# Fitting an antibody to an acidic site on GP46

A surface rich in carboxylates poses a problem for any binder. Aspartate and glutamate are well solvated, and covering them costs energy unless new partners replace the displaced water. The site considered here, on GP46 from Shewanella, mixed such groups with aromatic and small polar side chains, and the binder was an antibody Fv. All structures and binding outcomes below came from computational prediction, with no laboratory measurement.

Target sequence: MSQIQAATIERDEGYWTHPDLPEWDEGTPRAECEAWAADNGGEFVAIWFENDAPENLIERFYDDSDSDISDWSPVCEKAGSFLLSIHDTEDGPVALFFAPKDKDTDA

Starting Fv: VH: QVQLQESGPGLVKPSETLSLTCTVSGFLSKHLSFHWVRQAPGKGLEWLGVILKYRRTTYNTPFTSRLTISVDTSKNQFSLKLSSVTAADTAVYYCARGYGRLIDHWGQGTLVTVSS VL: EIVLTQSPDFQSVTPKEKVTITCRASQSVEDVLHWYQQKPDQSPKLLIKHATASLSGIPSRFSGSGSGTDFTLTINSLEAEDAATYYCQQGFDTPYTFGQGTKLEIK

Computed backbone of the complex, before any changes:
């Protein structure tokens, strides 16, 4: 089975889900999601809209009830990382990244 | 500027139901969370619960059998009902709103005394 | 449930001093730790969100630091109006919880 790889990102109102991501829901344990990442040779990195997005976009989303988050451009700084999803949750929008563990350990 | 105002009876008899309403200025967006928090006299803050997306509730563990939070979007209101009250439920009750995992605005609070 | 322990419970302070209040979580809350100020007979007021983020309308003398389990609120030059009780609060997991509070009084 191939390791997960980056895919073409085509956001719809700012939302997107990697085609090879398992079908998780709010009831899926965090440990199961983390185990999947480890099995793929890496880890999740979550970037939360409420913490990362510009304040005017946060206000538009929450105060004006405008669900379009296309102006949010979350970035993961870990080497080799790529986006897995941008989706809404009970805790607000989140961007999930896969960050591969370095296979070539510097000595 | 967002404003929240609690209303309801200040005195409730033991074993009865405490019922409070919070009126919110401005739009009750589906993306917001609406919280109840209380503070017993001279004590700290205790989170009671939240309602999300107008209908999804999560309650603090001691209150799961007694607490109901609901929203009336047509009145820009959300409400608390706490059944079977005792003197231990005497507190200032705050309504609050939030987004994501943050509470950002609080009402001014209303004292509810549980007494015979 | 995540327990937040603040230190100190109480501090009598002189104006212009630097004041440090700590909050320790019983498990990692990442950066989902917020600070509130409650003046006597008033409702709480948000001071710092997500451990470190400043808010419009909050004096710059208030700053937050930390992540994971250990967090600090700093008041760099205390003013008389800062006499209040300060609470940390985690929003990482439900139920949301508050620290027991730190009361600051002016000498």
């Amino acid at each position: 089975m191939s390791q997960i790889q980056a895919a073409t990102i085509e956001r719809d109102e700012g939302y997107w889900t990697h085609p090879d991501l398992p079908e998780w829901d709010e009831g899926t344990p965090r440990a199961e999601c983390e185990a999947w990442a480890a099995d793929n040779g890496g880890e999740f990195v979550a970037i939360w809209f409420e913490n990362d997005a510009p304040e005017n976009l946060i206000e538009r989303f929450y105060d004006d009830s405008d669900s379009d988050i296309s102006d949010w451009s979350p970035v993961c700084e870990k080497a080799g990382s790529f986006l897995l999803s941008i989706h809404d949750t009970e805790d607000g929008p989140v961007a999930l990244f896969f960050a591969p563990k370095d296979k070539d350990t510097d000595a | 500027q967002v404003q929240l105002q609690e209303s309801g009876p200040g005195l409730v008899k033991p074993s009865e139901t405490l019922s409070l309403t919070c009126t919110v200025s401005g739009f009750l967006s589906k993306h917001l969370s609406f919280h109840w928090v209380r503070q017993a006299p001279g004590k700290g803050l205790e989170w009671l619960g939240v309602i999300l997306k107008y209908r999804r509730t999560t309650y603090n563990t001691p209150f799961t059998s007694r607490l109901t939070i609901s929203v009336d979007t047509s009145k820009n209101q959300f409400s608390l009902k706490l059944s079977s009250v005792t003197a231990a439920d005497t507190a200032v009750y705050y309504c609050a709103r939030g987004y994501g995992r943050l509470i950002d605005h609080w009402g001014q609070g209303t004292l509810v005394t549980v007494s015979s | 449930e995540i327990v937040l322990t603040q230190s100190p419970d109480f501090q009598s302070v002189t104006p212009k001093e630097k004041v440090t209040i700590t909050c320790r979580a019983s498990q990692s809350v990442e950066d989902v730790l917020h600070w509130y100020q409650q003046k006597p007979d008033q409702s709480p007021k948000l001071l710092i969100k997500h451990a470190t983020a400043s808010l419009s309308g909050i004096p710059s003398r208030f700053s937050g630091s930390g992540s994971g389990t250990d967090f600090t609120l700093t008041i760099n030059s205390l003013e008389a109006e800062d006499a209040a009780t300060y609470y940390c609060q985690q929003g990482f997991d439900t139920p949301y919880t508050f620290g027991q509070g730190t009361k600051l009084e002016i000498k």

HC and LC mark the binder's heavy and light chains, each numbered sequentially. Every mutant was made from, and compared with, the best design so far, called the reference.

At the start, HC CDR-H3 lay against target W48, E50, I58 and Y62, while CDR-H1 covered target F61, Y62 and S65. CDR-H2 paired with target D88 and E90, and the LC hydrogen-bonded to target E50 and N51.

## 1. HC Y99Q

The HC Y99Q mutant was predicted to be a worse binder of GP46 than the reference. The tyrosine, in CDR-H3, had rested against target E50, I58 and Y62, whereas the glutamine mutant could not be placed reliably. A smaller, neutral amide probably made a poor replacement for that packing surface. The starting design remained the reference.

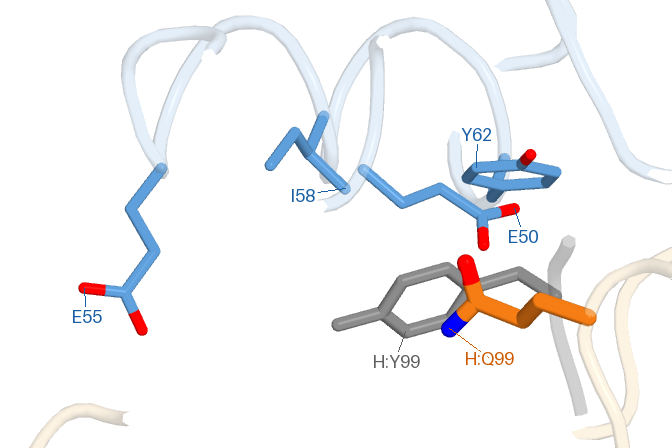
HC Y99Q is shown with the old side chain in gray, the new one in orange, and target E50, E55, I58 and Y62 in blue. Dashes in these pictures mark polar contacts in a single prediction; the text goes by what most predictions agree on, which may be fewer bonds.

## 2. HC L52H

Taken on its own, HC L52H appeared to favor binding in the prediction. Leucine and histidine at this CDR-H2 position both only grazed target E90, so the contacts did not explain the gain. A polar ring may simply have been a better neighbor for a carboxylate than a hydrocarbon was. The substitution was carried forward.

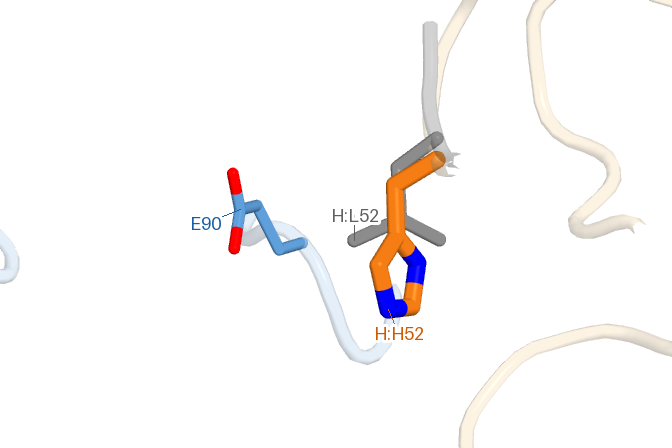
HC L52H is shown beside target E90.

## 3. HC R101K

As for HC R101K, the Fv ended up with far worse predicted binding. The CDR-H3 arginine had lain against target W48 and D91, and held target E50 through both a salt bridge and a backbone hydrogen bond. With lysine, no dependable complex emerged. Since the positive charge was preserved, the result suggested a need for the flat guanidinium group, which can stack on rings and donate hydrogen bonds in several directions. Arginine stayed.

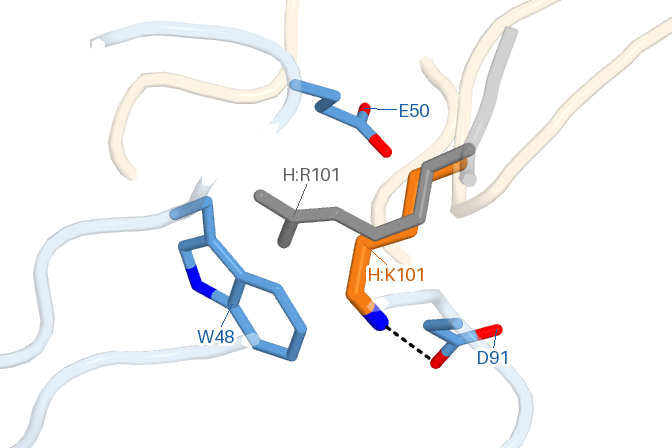
HC R101K is shown with target W48, E50 and D91.

## 4. HC F27W

Versus the reference, the HC F27W mutant was computed to be the weaker binder. In the reference, this CDR-H1 phenylalanine only brushed target D63 and D64, and tryptophan found no lasting contact at all.

Nearby, HC S29 lost its hydrogen bond to the backbone of target Y62, and HC H31 exchanged a hydrogen bond with target S67 for one with target D88. LC K49 gained a bond to the backbone of target E50. The larger ring may have shifted the loop at a cost that the new bonds did not repay. Phenylalanine was retained.

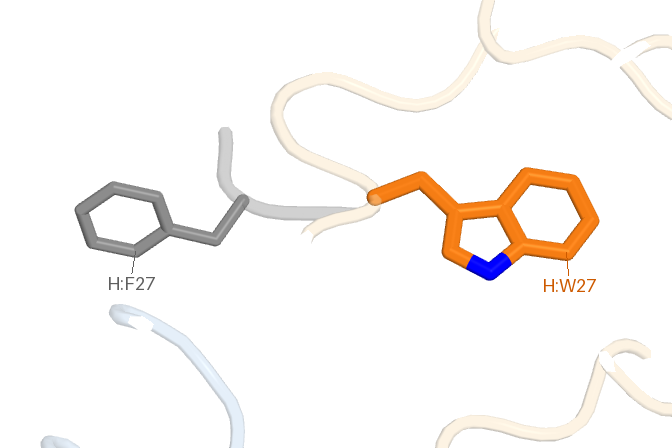
HC F27W is shown with the old binder laid onto the new pose and no target residue close enough to draw.

## 5. HC R101A

The HC R101A mutant's predicted engagement with the target faded sharply. Alanine removed nearly all of the side chain that had reached target W48, E50 and D91, and the position of the Fv became uncertain. A methyl group presumably could supply neither the reach nor the polar interactions of arginine. The reference was unchanged.

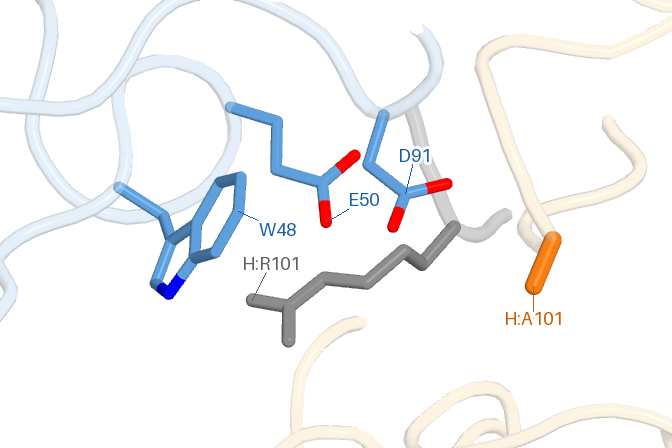
HC R101A is laid onto the reference pose beside target W48, E50 and D91.

## 6. HC R101N

The Fv bearing HC R101N was expected to stick to the target far less well than the reference. Again there was no trustworthy bound arrangement. Asparagine can donate hydrogen bonds, but it is short and neutral, and probably could not span target W48, E50 and D91. Neither a different cation, a small side chain nor an amide had stood in for arginine, which was kept.

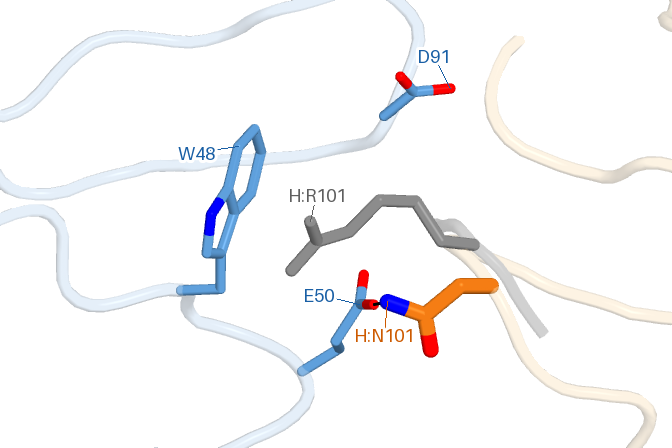
HC R101N is shown near target W48, E50 and D91.

## 7. HC G100W

Against GP46, the HC G100W mutant was modelled as a far worse binder than the reference. This CDR-H3 glycine had sat just within reach of target E50, Y62, D91 and G92, and the tryptophan mutant had no convincing placement. Glycine permits close approach and backbone angles that other residues resist, so an indole could have crowded the interface or distorted the loop. The substitution was dropped.

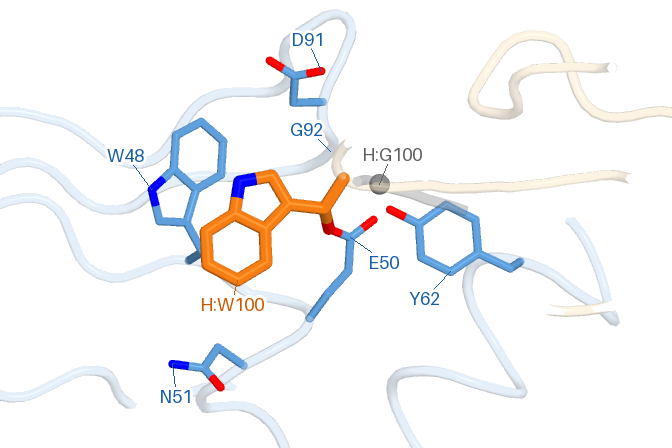
HC G100W is shown among target W48, E50, N51, Y62, D91 and G92.

## 8. HC Y99R

By itself, HC Y99R appeared to favor binding strongly in the prediction. Arginine preserved the tyrosine's packing against target E50, I58 and Y62 and added salt bridges to target E50 and E55. It apparently offered a combination that glutamine had lacked: a long side chain for packing and a charge suited to the acids around it.

The surrounding network also changed. The backbone of HC G100 gained a hydrogen bond to target Y62, and the framework residue LC K49 formed a salt bridge with target E50. HC R101 gave up both its salt bridge and its backbone hydrogen bond to E50, which suggested that those bonds were dispensable once other cations served that acid. This mutant, carrying HC L52H and Y99R, became the reference.

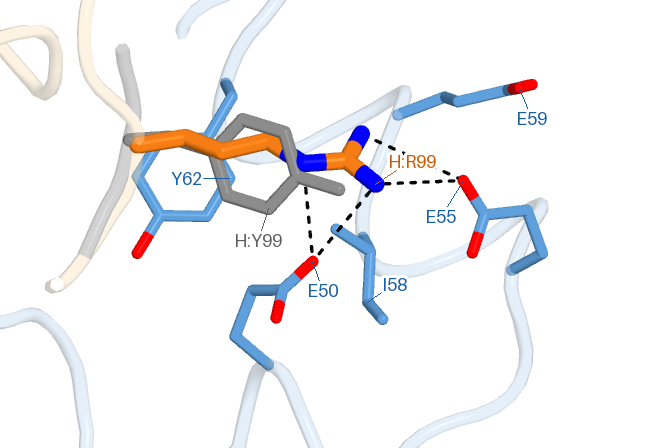
HC Y99R is shown with target E50, E55, I58, E59 and Y62.

## 9. HC K30D

With HC K30D, the modelled Fv ended up binding about as well as before. The CDR-H1 lysine had only skimmed target S65 and S67, and aspartate kept a marginal contact with S65. HC K53 and Y54 stopped packing against target E90, at no evident net cost. Tolerance of a charge reversal suggested that this position was peripheral. The reference kept its lysine.

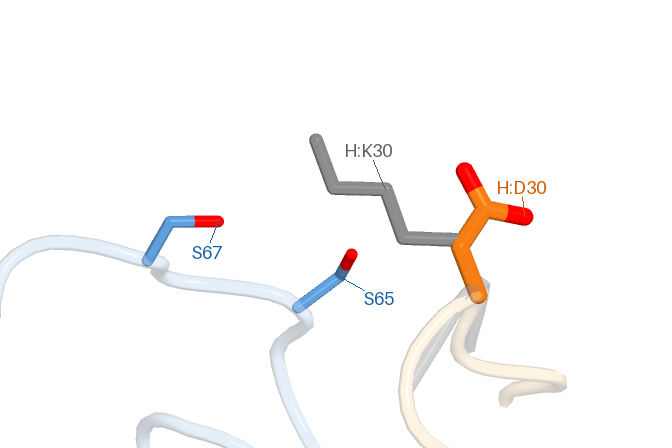
HC K30D is shown beside target S65 and S67.

## 10. HC G100Y

Compared with the reference, the HC G100Y mutant was predicted to be much the weaker binder. Tyrosine packed against target W48, E50 and D91, but the glycine's backbone hydrogen bond to target Y62 disappeared. HC R99 also lost its packing on target I58, HC R101 its packing on target W48, and LC D31 its hydrogen bond to target N51. The ring seemed to make its contacts at its neighbors' expense, consistent with the tryptophan result. Glycine stayed.

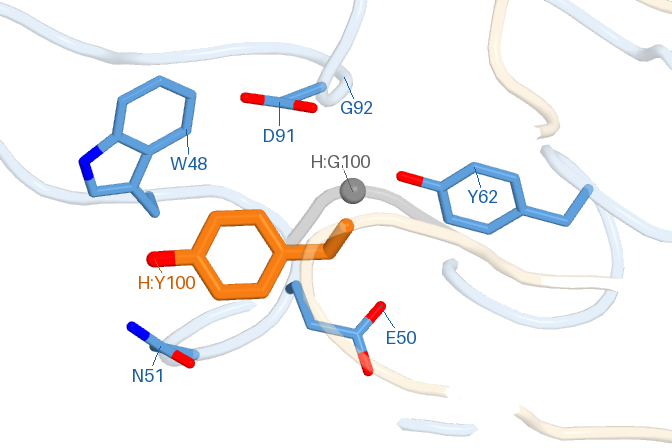
HC G100Y is shown among target W48, E50, N51, Y62, D91 and G92.

## 11. HC S29G and HC R99G

With HC S29G and HC R99G together, computed engagement with the target fell steeply. The CDR-H1 serine had hydrogen-bonded to the backbone of target Y62 and touched target S65, while the arginine had supplied packing and salt bridges to target E50 and E55. The double mutant could not be positioned with confidence. Lost side chains and added flexibility in both loops were plausible causes, but the shares of the two substitutions could not be separated. Neither was kept.

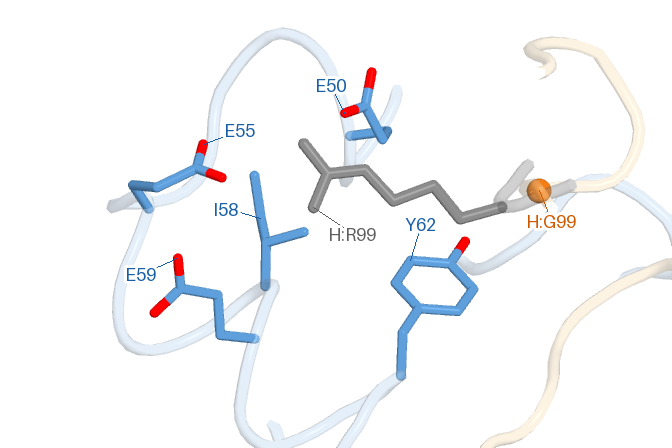
HC R99G is laid onto the reference pose with target E50, E55, I58, E59 and Y62.

## 12. HC Y54N and HC R99G

The Fv bearing HC Y54N and HC R99G was predicted to hold the target less well than the reference. In CDR-H2, tyrosine had hydrogen-bonded to target D88 and leaned on target E90, whereas asparagine hydrogen-bonded to E90. Glycine replaced the arginine's packing and salt bridges with only a backbone hydrogen bond to target Y62.

HC G100, LC D31 and LC K49 lost their bonds to target Y62, N51 and E50, respectively. New contacts from HC H31 to target S67 and from LC S56 to target E55 apparently did not compensate. Removal of the arginine was a likely contributor in both double mutants, although R99G was never tested alone. The reference stood.

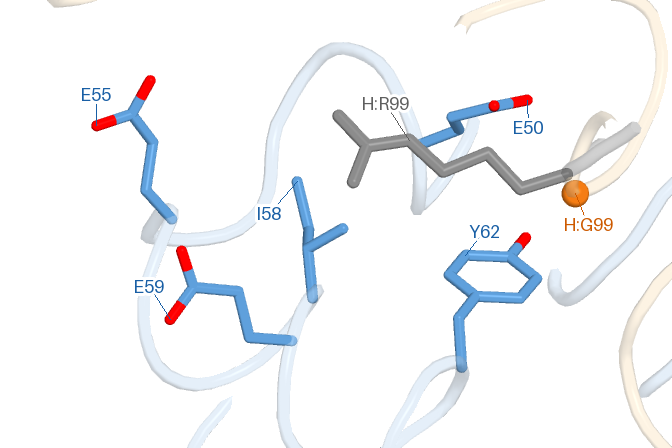
HC R99G is shown near target E50, E55, I58, E59 and Y62.

## 13. HC K30N and LC A53Q

The mutant combining HC K30N and LC A53Q was computed to be a better binder than the reference. Asparagine in CDR-H1 remained at the fringe, just reaching target S65. In CDR-L2, alanine had made no persistent contact, but glutamine hydrogen-bonded to both the backbone and the side chain of target N51. LC K49 also gained a hydrogen bond to the backbone of target E50.

The contacts pointed toward the glutamine, whose amide can both donate and accept, but no single mutant isolated its effect. Both substitutions entered the reference.

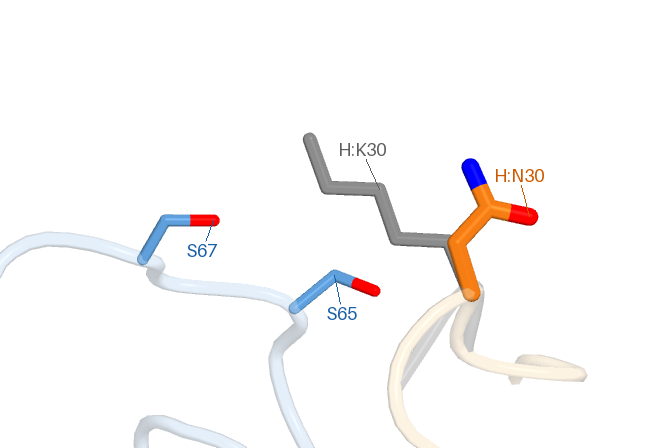
HC K30N is shown beside target S65 and S67.

## 14. HC R56N

Taken alone, HC R56N appeared neutral for predicted binding. At this CDR-H2 position, a salt bridge with target E90 became a hydrogen bond to the same residue. A neutral donor was apparently sufficient, perhaps because HC K53 supplied positive charge nearby. The substitution was not carried forward.

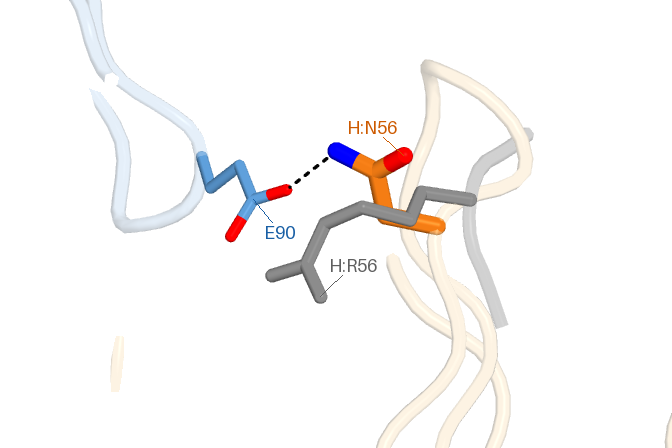
HC R56N is shown with target E90.

## 15. HC R97K and HC L102I

As for HC R97K with HC L102I, the Fv ended up binding worse in the prediction. Both CDR-H3 positions kept their contacts: lysine still paired with target D63, and isoleucine still lay against target E50. However, HC R99 lost its packing and salt bridge with E50, while HC R101 regained a salt bridge to that acid and LC H50 packed against it. The conservative pair may have rearranged this network unfavorably, though neither substitution could be blamed individually. Both were set aside.

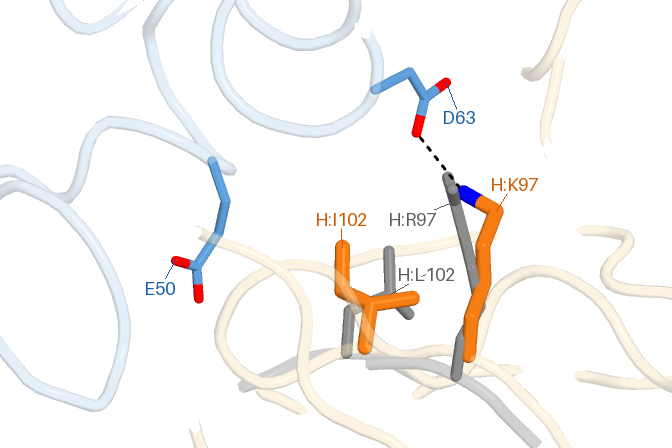
HC R97K and HC L102I are shown with target E50 and D63.

## The resulting design

The best design overall was mutant 13, which carried HC K30N, HC L52H, HC Y99R and LC A53Q. It was predicted to bind far better than the starting Fv, and its interface was modelled with confidence.

Final Fv: VH: QVQLQESGPGLVKPSETLSLTCTVSGFLSNHLSFHWVRQAPGKGLEWLGVIHKYRRTTYNTPFTSRLTISVDTSKNQFSLKLSSVTAADTAVYYCARGRGRLIDHWGQGTLVTVSS VL: EIVLTQSPDFQSVTPKEKVTITCRASQSVEDVLHWYQQKPDQSPKLLIKHATQSLSGIPSRFSGSGSGTDFTLTINSLEAEDAATYYCQQGFDTPYTFGQGTKLEIK

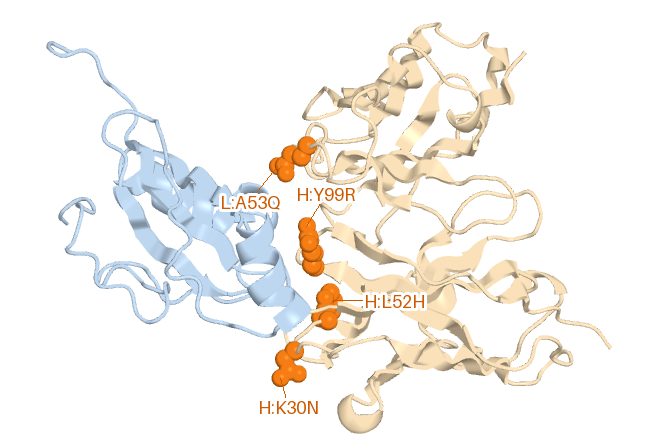
The whole final complex is shown with the target in pale blue, the binder in pale orange, and side chains that differ from the start as orange spheres.

## What the predictions favored

The predictions favored a CDR-H3 with glycine between two arginines. HC R99 paired with target E50 and E55 while packing on I58 and Y62, HC G100 offered its backbone to target Y62, and HC R101 covered target W48 and D91. HC R97, opposite target D63, and HC L102 fared better than their close analogues did as a pair.

Around this core, the preferred design supplied polar partners: HC H52 near target E90, a hydrogen-bond donor at HC position 56, charged or neutral, and an amide at LC position 53 facing target N51. HC S29, H31 and K53 and LC D31, K49 and H50 added further polar contacts, although none was varied alone. HC position 30 tolerated basic, acidic and neutral side chains, so positive charge seemed valuable only at particular places.

The predictions disfavored bulky rings at HC position 100, tryptophan at HC position 27, shorter neutral residues at HC position 99, and every tested replacement of HC R101, even lysine.